The binder covers a mostly helical, largely nonpolar patch near the N-terminus of its target, a RelE/ParE family toxin from an Inquilinus type II toxin-antitoxin system. The binder is a nanobody, numbered sequentially along its chain. All structures and outcomes here are computed, and none has been measured.

Target sequence: MPPAQQNLAEIVGYIATDNSVAVAYEVHGEITGQVDHLRDNPYLGRLGRIRGTRELVINRTPYIAAYRIVGDVVQVIRVQHGAQRWPRRF

Starting nanobody: QVQLVESGGGSVQAGGSLRLSCVASGDLSSNAVYGWFRQAPGKEREGVAALFSGIGIAYYADSVKGRFTVSLDNAKNTVYLQMNSLKPEDTALYYCAAADYAGGSISSVSSYDYWGQGTQVTVSA

In CDR2, Phe52 lies among target Val12, Ala16, Val21, Ala24 and Tyr25, with Ile55, Ile57 and Tyr59 extending the footprint. CDR3 runs past the target loop at Ser20, where nanobody Ala102, Gly104 and Ile106 form backbone hydrogen bonds with target Ala22, Val21 and Ala16, respectively.

Each design makes swaps in the running best, initially the starting nanobody, and is compared with it. Residues belong to the nanobody unless marked as the target's.

## Design 1: CDR1 and CDR3

Swapping Asn31 to Leu, Gly103 to Arg and Gly104 to Ser ranks far lower than the start. Originally, Asn31 touches target Tyr25 and the glycines pass target Ser20 and Val21. The variant cannot be placed reliably, so its contacts are unknown, but losing both glycines may restrict a turn that CDR3 needs.

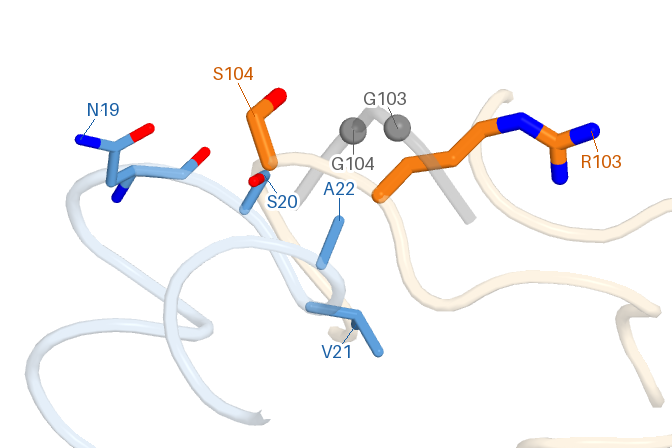
Gly104 to Ser and Gly103 to Arg are overlaid on the earlier pose (old side chains gray, new orange) beside target Asn19 through Ala22 (blue). Only one of the repeated predictions is pictured each time, with dashes for its possible hydrogen bonds; only those that persist from model to model count as bonds in the text.

## Design 2: nonpolar swaps in CDR2

With Ser53 to Ile, Ile55 to Leu and Tyr59 to Phe, the ranking is essentially unchanged. Leu55 still meets target Tyr25 and His28, and Phe59 still covers target Gly13, suggesting that similar shapes can substitute here. Backbone hydrogen bonding to target Tyr25 passes from Asn31 to Ala32 and Ile53, while Ile57 leaves target Val12. The start remains the running best.

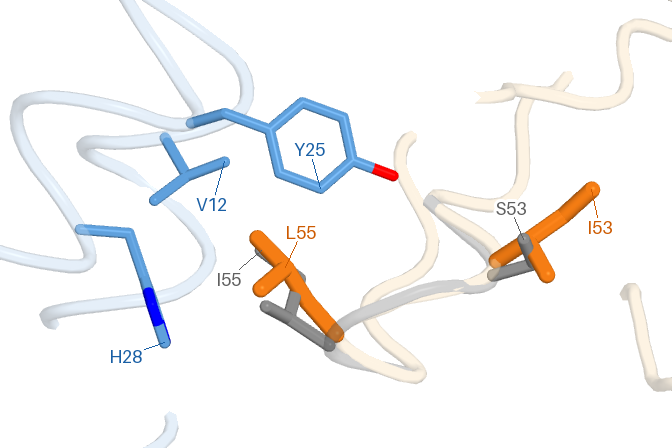
Ile55 to Leu and Ser53 to Ile appear with target Val12, Tyr25 and His28.

## Design 3: two rings and a glycine

Phe52 to Tyr, Tyr59 to Thr and Gly104 to Leu come out far behind in the prediction. No dependable pose emerges. Plausibly, the new hydroxyl at 52 lacks a partner in nonpolar surroundings, threonine covers target Gly13 poorly, or leucine disturbs the backbone beside target Val21.

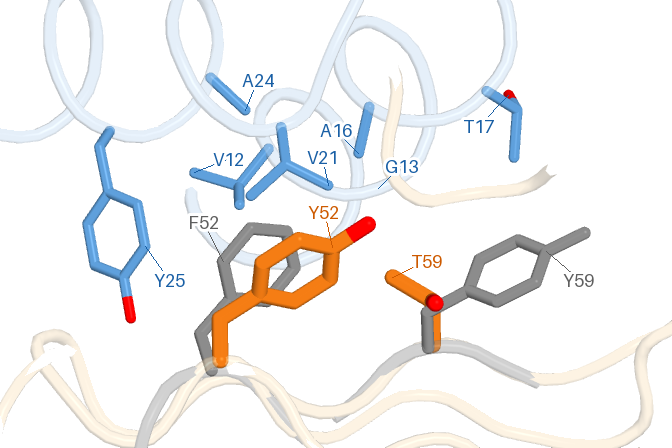
Phe52 to Tyr and Tyr59 to Thr are laid onto the earlier pose near target Val12, Gly13 and Val21.

## Design 4: positions 53, 59 and 102

Ser53 to Pro, Tyr59 to Trp and Ala102 to Gly together score above the start. Trp59 still covers target Gly13 and adds a hydrogen bond to target Thr17, as an indole can offer both a flat face and a donor. Gly102 trades packing against target Val21 for a backbone bond to it, keeping the bond to target Ala22.

Pro53 only grazes target Tyr25, whose backbone partner changes from Asn31 to Ala32, and Ser105 loses its bond to target Ala16. The new bonds may explain the gain, though no swap is isolated. This becomes the running best.

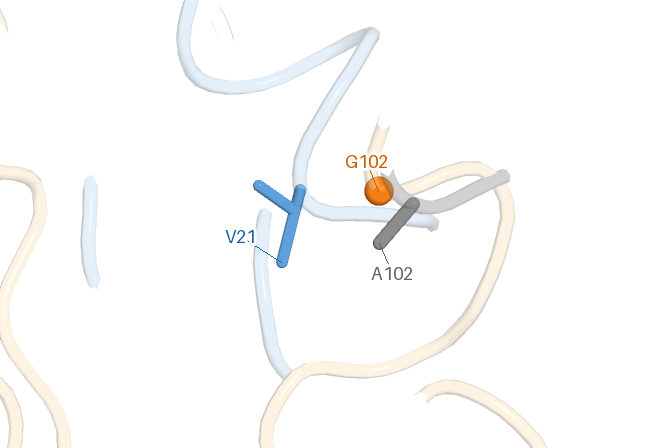
Ala102 to Gly is shown beside target Val21.

## Design 5: a ring and two acids

The combination of Asn31 to Phe, Gly54 to Glu and Ser108 to Asp is computed to be favorable. Glu54 lays its side chain against target Tyr25, replacing glycine's backbone hydrogen bond. Phe31 gives up the asparagine's contact with that ring, and position 108 stays clear of the target. These contacts do not clearly explain the gain, but all three swaps join the running best.

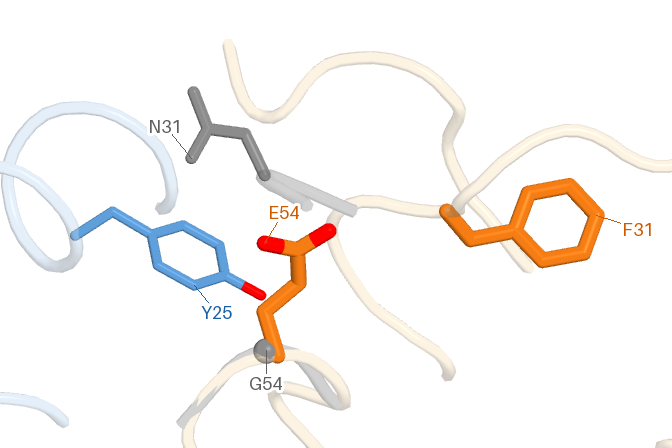
Gly54 to Glu and Asn31 to Phe are drawn with target Tyr25.

## Design 6: positions 54, 103 and 104

Glu54 to Val, Gly103 to Gln and Gly104 to Thr are predicted to destabilize the complex greatly. Val54 still touches target Tyr25, now joined by Tyr101, and Thr104 keeps its backbone bond to target Val21 while adding packing. However, Gly102 loses its bonds to target Val21 and Ala22, and Ile106 leaves that valine. The added bulk seems to displace neighboring parts of CDR3.

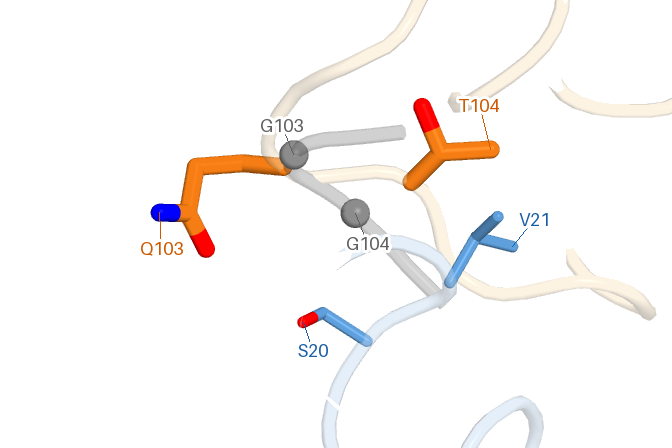
Gly104 to Thr and Gly103 to Gln appear beside target Ser20 and Val21.

## Design 7: positions 52, 105 and 106

Changing Phe52 to Tyr, Ser105 to Gly and Ile106 to Leu scores far below the running best. The pose is uncertain. Glycine removes the hydroxyl that bonds to the backbone of target Thr17, leucine reshapes the contact over target Ala16, and tyrosine again brings polarity to a nonpolar site. Any could contribute.

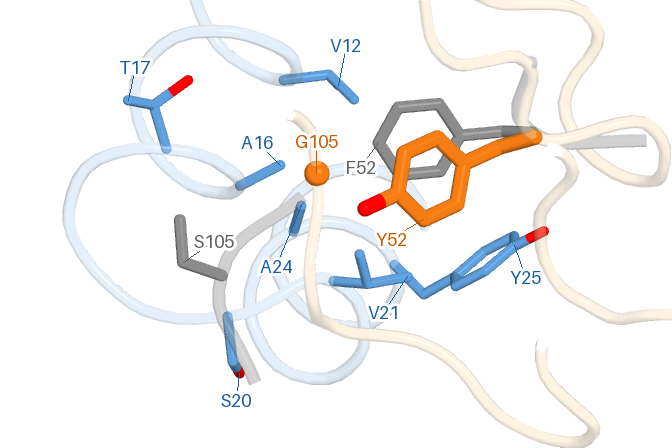
Phe52 to Tyr and Ser105 to Gly are superimposed on the earlier pose near target Ala16, Thr17 and Val21.

## Design 8: positions 52, 54 and 104

This design takes Phe52 to Ser, Glu54 to Thr and Gly104 to Ile, and ranks far lower. There is no trustworthy placement to inspect. Serine probably cannot fill the space between target Val12, Val21 and Tyr25, and branched isoleucine may strain CDR3.

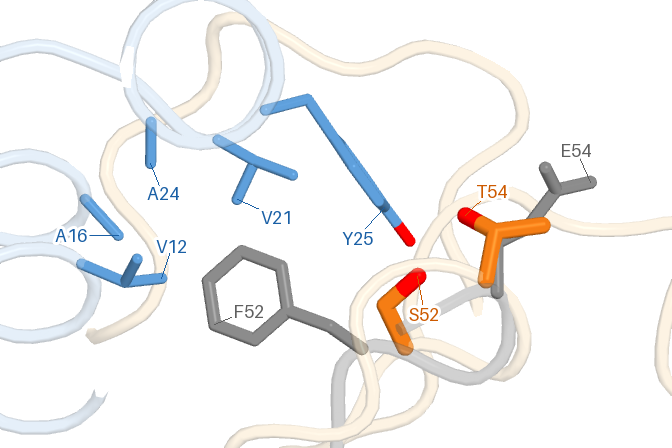
Phe52 to Ser and Glu54 to Thr are overlaid on the earlier pose with target Val12, Val21 and Tyr25.

## Design 9: three hydrophobic positions

Together, Phe52 to Trp, Ile55 to Pro and Ile106 to Leu are computed to be highly unfavorable. The nanobody finds no settled position. Tryptophan may be too large for the phenylalanine's site, while proline may bend CDR2 where isoleucine reaches target Tyr25 and His28.

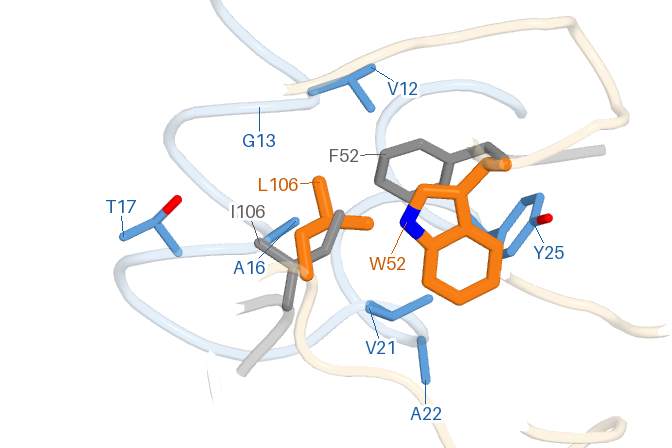
Phe52 to Trp and Ile106 to Leu are laid onto the earlier pose by target Val12, Ala16 and Val21.

## Design 10: positions 54, 101 and 106

Glu54 to Phe, Tyr101 to Asp and Ile106 to Val come out ahead in the prediction. Phe54 rests against target Tyr25, plausibly a better partner for that ring than charged glutamate. Val106, one carbon shorter but still beta-branched, keeps the backbone bond to target Ala16 and the packing against target Ala16, Thr17 and Val21.

Asp101 gives up the tyrosine's contact with target Ala22. Nearby, Ile55 gains target Val12 and Phe52 loses target Ala24. Credit cannot be divided among the swaps, and all enter the running best.

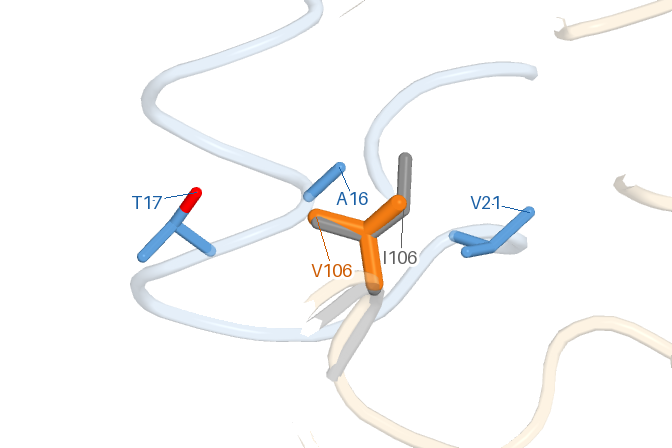
Ile106 to Val is shown against target Ala16, Thr17 and Val21.

## Design 11: positions 33, 102 and 103

With Val33 to Leu, Gly102 to His and Gly103 to Thr, the nanobody ranks far lower. Leu33 and Thr103 keep their predecessors' contacts. His102 spreads over target Val21, Ala22 and Tyr25 but loses the backbone bond to that valine, which Val106 also stops touching. A close backbone fit may matter more here than added side-chain contact.

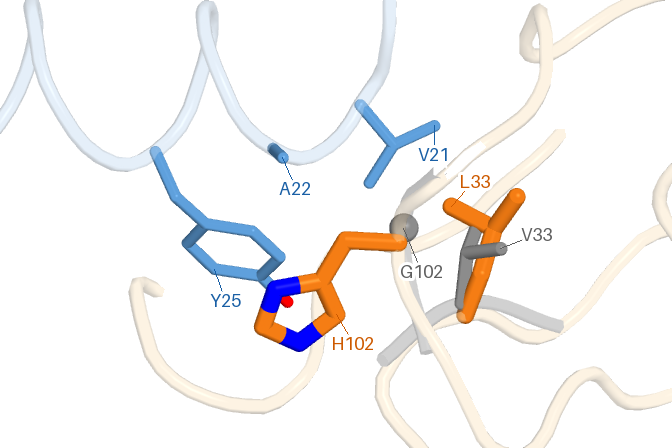
Gly102 to His and Val33 to Leu appear with target Val21, Ala22 and Tyr25.

## Design 12: positions 54, 55 and 107

Phe54 to Met, Ile55 to Trp and Ser107 to Tyr score far below the running best. The pose shifts: position 55 leaves target Val12, Tyr25 and His28 for target Glu26, Val27, Glu30 and Arg60, while Tyr107 reaches target Ala83. Trp59 loses target Gly13 and Thr17. Perhaps the larger rings cannot fit the original arrangement.

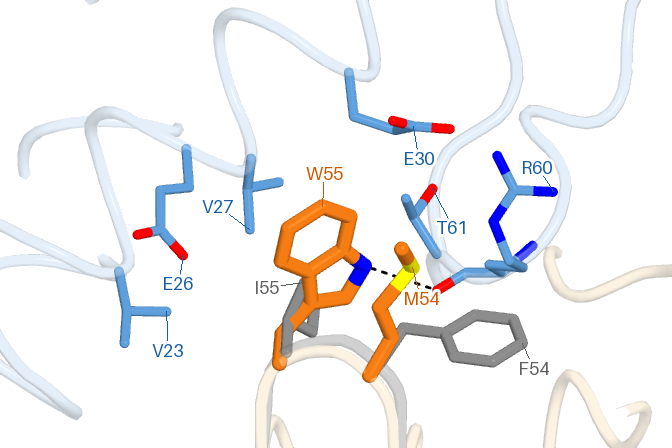
Ile55 to Trp and Phe54 to Met appear near target Glu26, Glu30 and Arg60, with the old binder laid onto the new pose.

## Design 13: three larger side chains

Swapping Phe54 to Tyr, Gly103 to Arg and Gly104 to Phe is predicted to destabilize the complex severely. The swapped positions keep their contacts with target Tyr25, Ser20 and Val21, although Trp59 loses its hydrogen bond to target Thr17. The contacts alone hardly explain so large a drop.

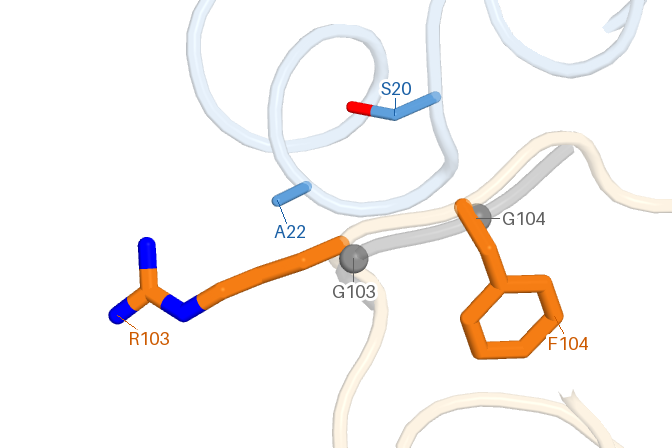
Gly104 to Phe and Gly103 to Arg are drawn beside target Ser20 and Ala22.

## Design 14: positions 54, 55 and 104

Phe54 to Thr, Ile55 to His and Gly104 to Ala leave the design far behind in the prediction. Its placement is unresolved. Even a methyl at 104 may be too much, but putting more polar residues around target Tyr25 could equally be responsible.

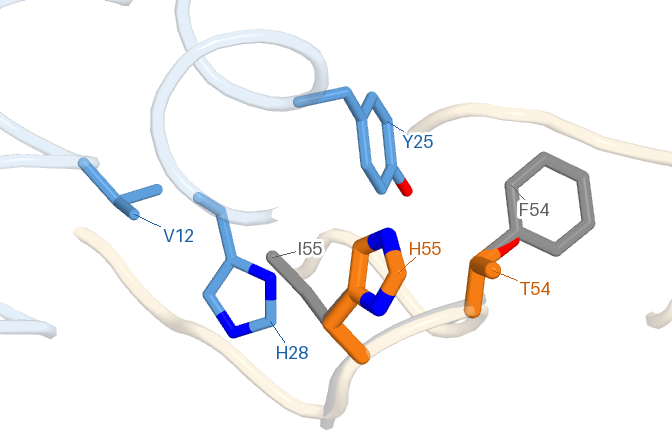
Ile55 to His and Phe54 to Thr are overlaid on the earlier pose with target Val12, Tyr25 and His28.

## Design 15: positions 54, 105 and 106

The set Phe54 to Gly, Ser105 to Asp and Val106 to Ile ranks far lower. The nanobody adopts a different pose, with Asp105 forming salt bridges to target Arg46 and Arg49. Since Gly54 and Ile106 suit the original pose in earlier designs, suspicion falls on aspartate, which cannot replace serine as a donor to the backbone of target Ala16 and Thr17.

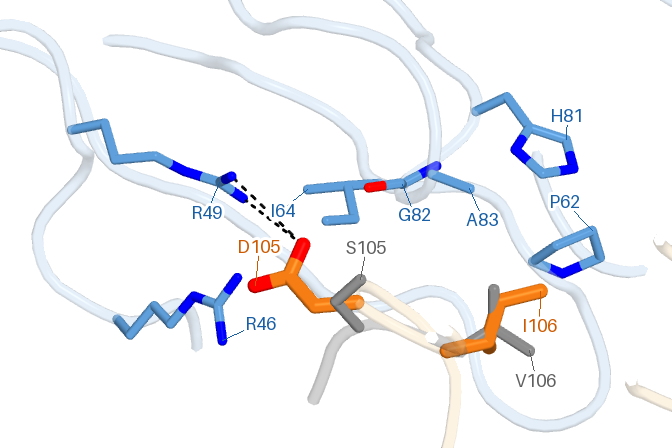
Ser105 to Asp and Val106 to Ile appear near target Arg46, Arg49 and His81, with the old binder superimposed on the new pose.

## Design 16: along CDR2

Changing Phe52 to Leu, Pro53 to Leu and Trp59 to Tyr is computed to be strongly unfavorable. Leu52 retains target Val21 and Tyr25 but misses target Val12 and Ala16, and Tyr59 merely brushes target Gly13 and Thr17. Ile55 also loses target Val12. New backbone bonds from Leu53 and Phe54 to target Tyr25 apparently cannot offset the thinner packing.

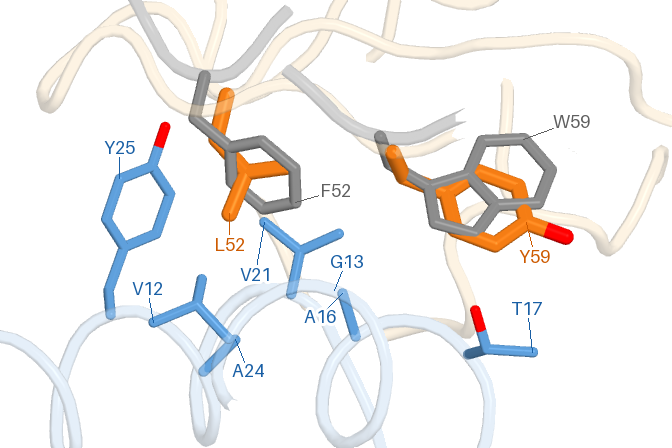
Phe52 to Leu and Trp59 to Tyr are shown with target Val12, Gly13, Ala16 and Thr17.

## Design 17: positions 55, 106 and 107

Ile55 to Tyr, Val106 to Phe and Ser107 to Pro score far below the running best. No reliable complex is predicted. Rings may overfill the sites that aliphatic side chains occupy beside target Val12 and Ala16, and proline could distort the backbone next to position 106.

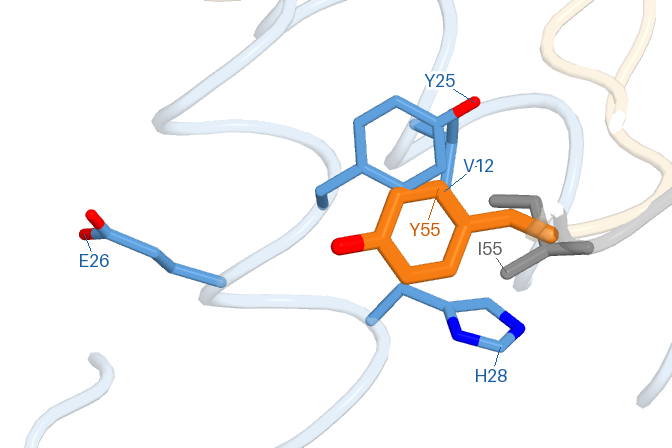
Ile55 to Tyr is laid onto the earlier pose near target Val12, Tyr25 and His28.

## Design 18: one swap in each CDR

With Ala32 to Asn, Phe54 to Leu and Gly104 to Met, the design comes out far behind in the prediction. Ala32 and Phe54 both engage target Tyr25 in the running best, but the new contacts cannot be established. Disruption there is possible, as is another penalty for replacing Gly104.

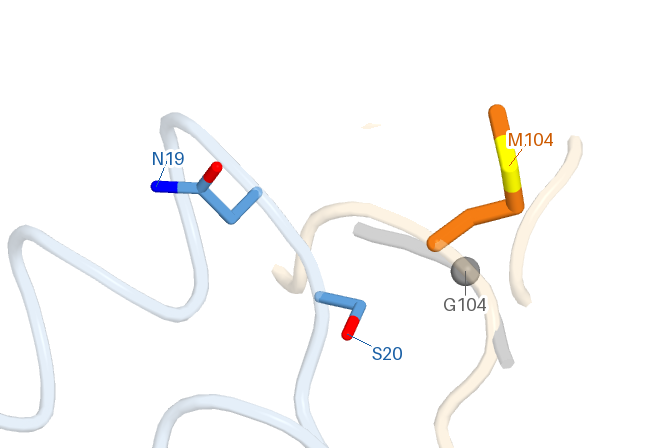
Gly104 to Met is drawn with target Asn19 and Ser20.

## Design 19: along CDR3

Gly102 to Phe, Gly104 to Leu and Val106 to Ile rank far lower. Their backbone bonds survive, and Phe102 adds contact with target Ala22 and Tyr25. Yet position 106 loses target Thr17 and Val21, and Ser105 no longer bonds to target Ala16, suggesting that bulk at the glycines unseats the following residues.

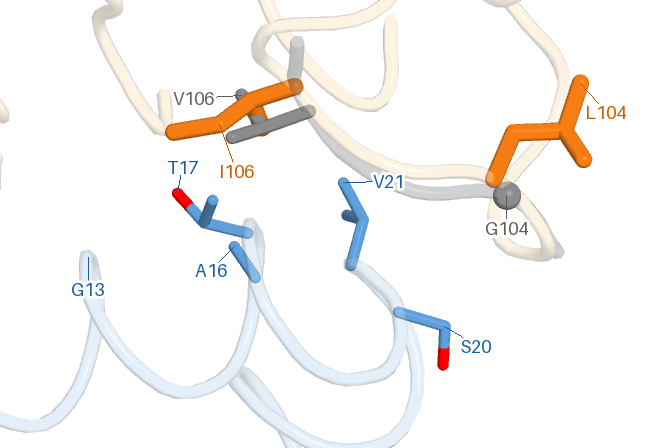
Val106 to Ile and Gly104 to Leu appear with target Ala16, Thr17 and Val21.

## What this target asks of a binder

Design 10 is the overall best, ranking far higher than the start with a confidently predicted interface. It carries Phe31, Pro53, Phe54, Trp59, Asp101, Gly102, Val106 and Asp108.

Final sequence: QVQLVESGGGSVQAGGSLRLSCVASGDLSSFAVYGWFRQAPGKEREGVAALFPFIGIAWYADSVKGRFTVSLDNAKNTVYLQMNSLKPEDTALYYCAAADDGGGSVSDVSSYDYWGQGTQVTVSA

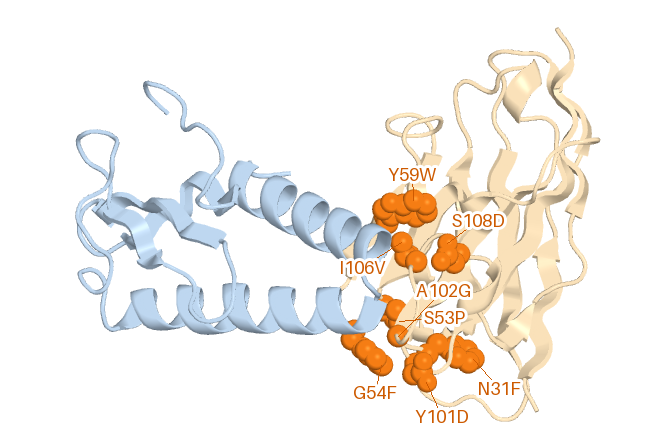
The final complex shows the target in pale blue and the binder in pale orange, with side chains that differ from the start as orange spheres.

The predictions favor a hydrophobic CDR2 over the target's helices. Phe52 sits centrally, and every design replacing it falls far behind. Position 55 suits isoleucine, or apparently leucine, against target Tyr25 and His28. Phe54 adds ring contact with that tyrosine, while Trp59 covers target Gly13 and bonds to target Thr17. Val33 and Ile57 complete the nonpolar surface.

In CDR3, they favor small residues that let the backbones meet: glycines at 102 and 104 beside target Val21, a serine donor at 105, and valine or isoleucine at 106 over target Ala16.

They argue against side chains at 103 or 104, bulk at 102, rings at 55 or 106, and an acid at 105, even when new contacts appear. Because the swaps always come in groups, each preference remains an inference.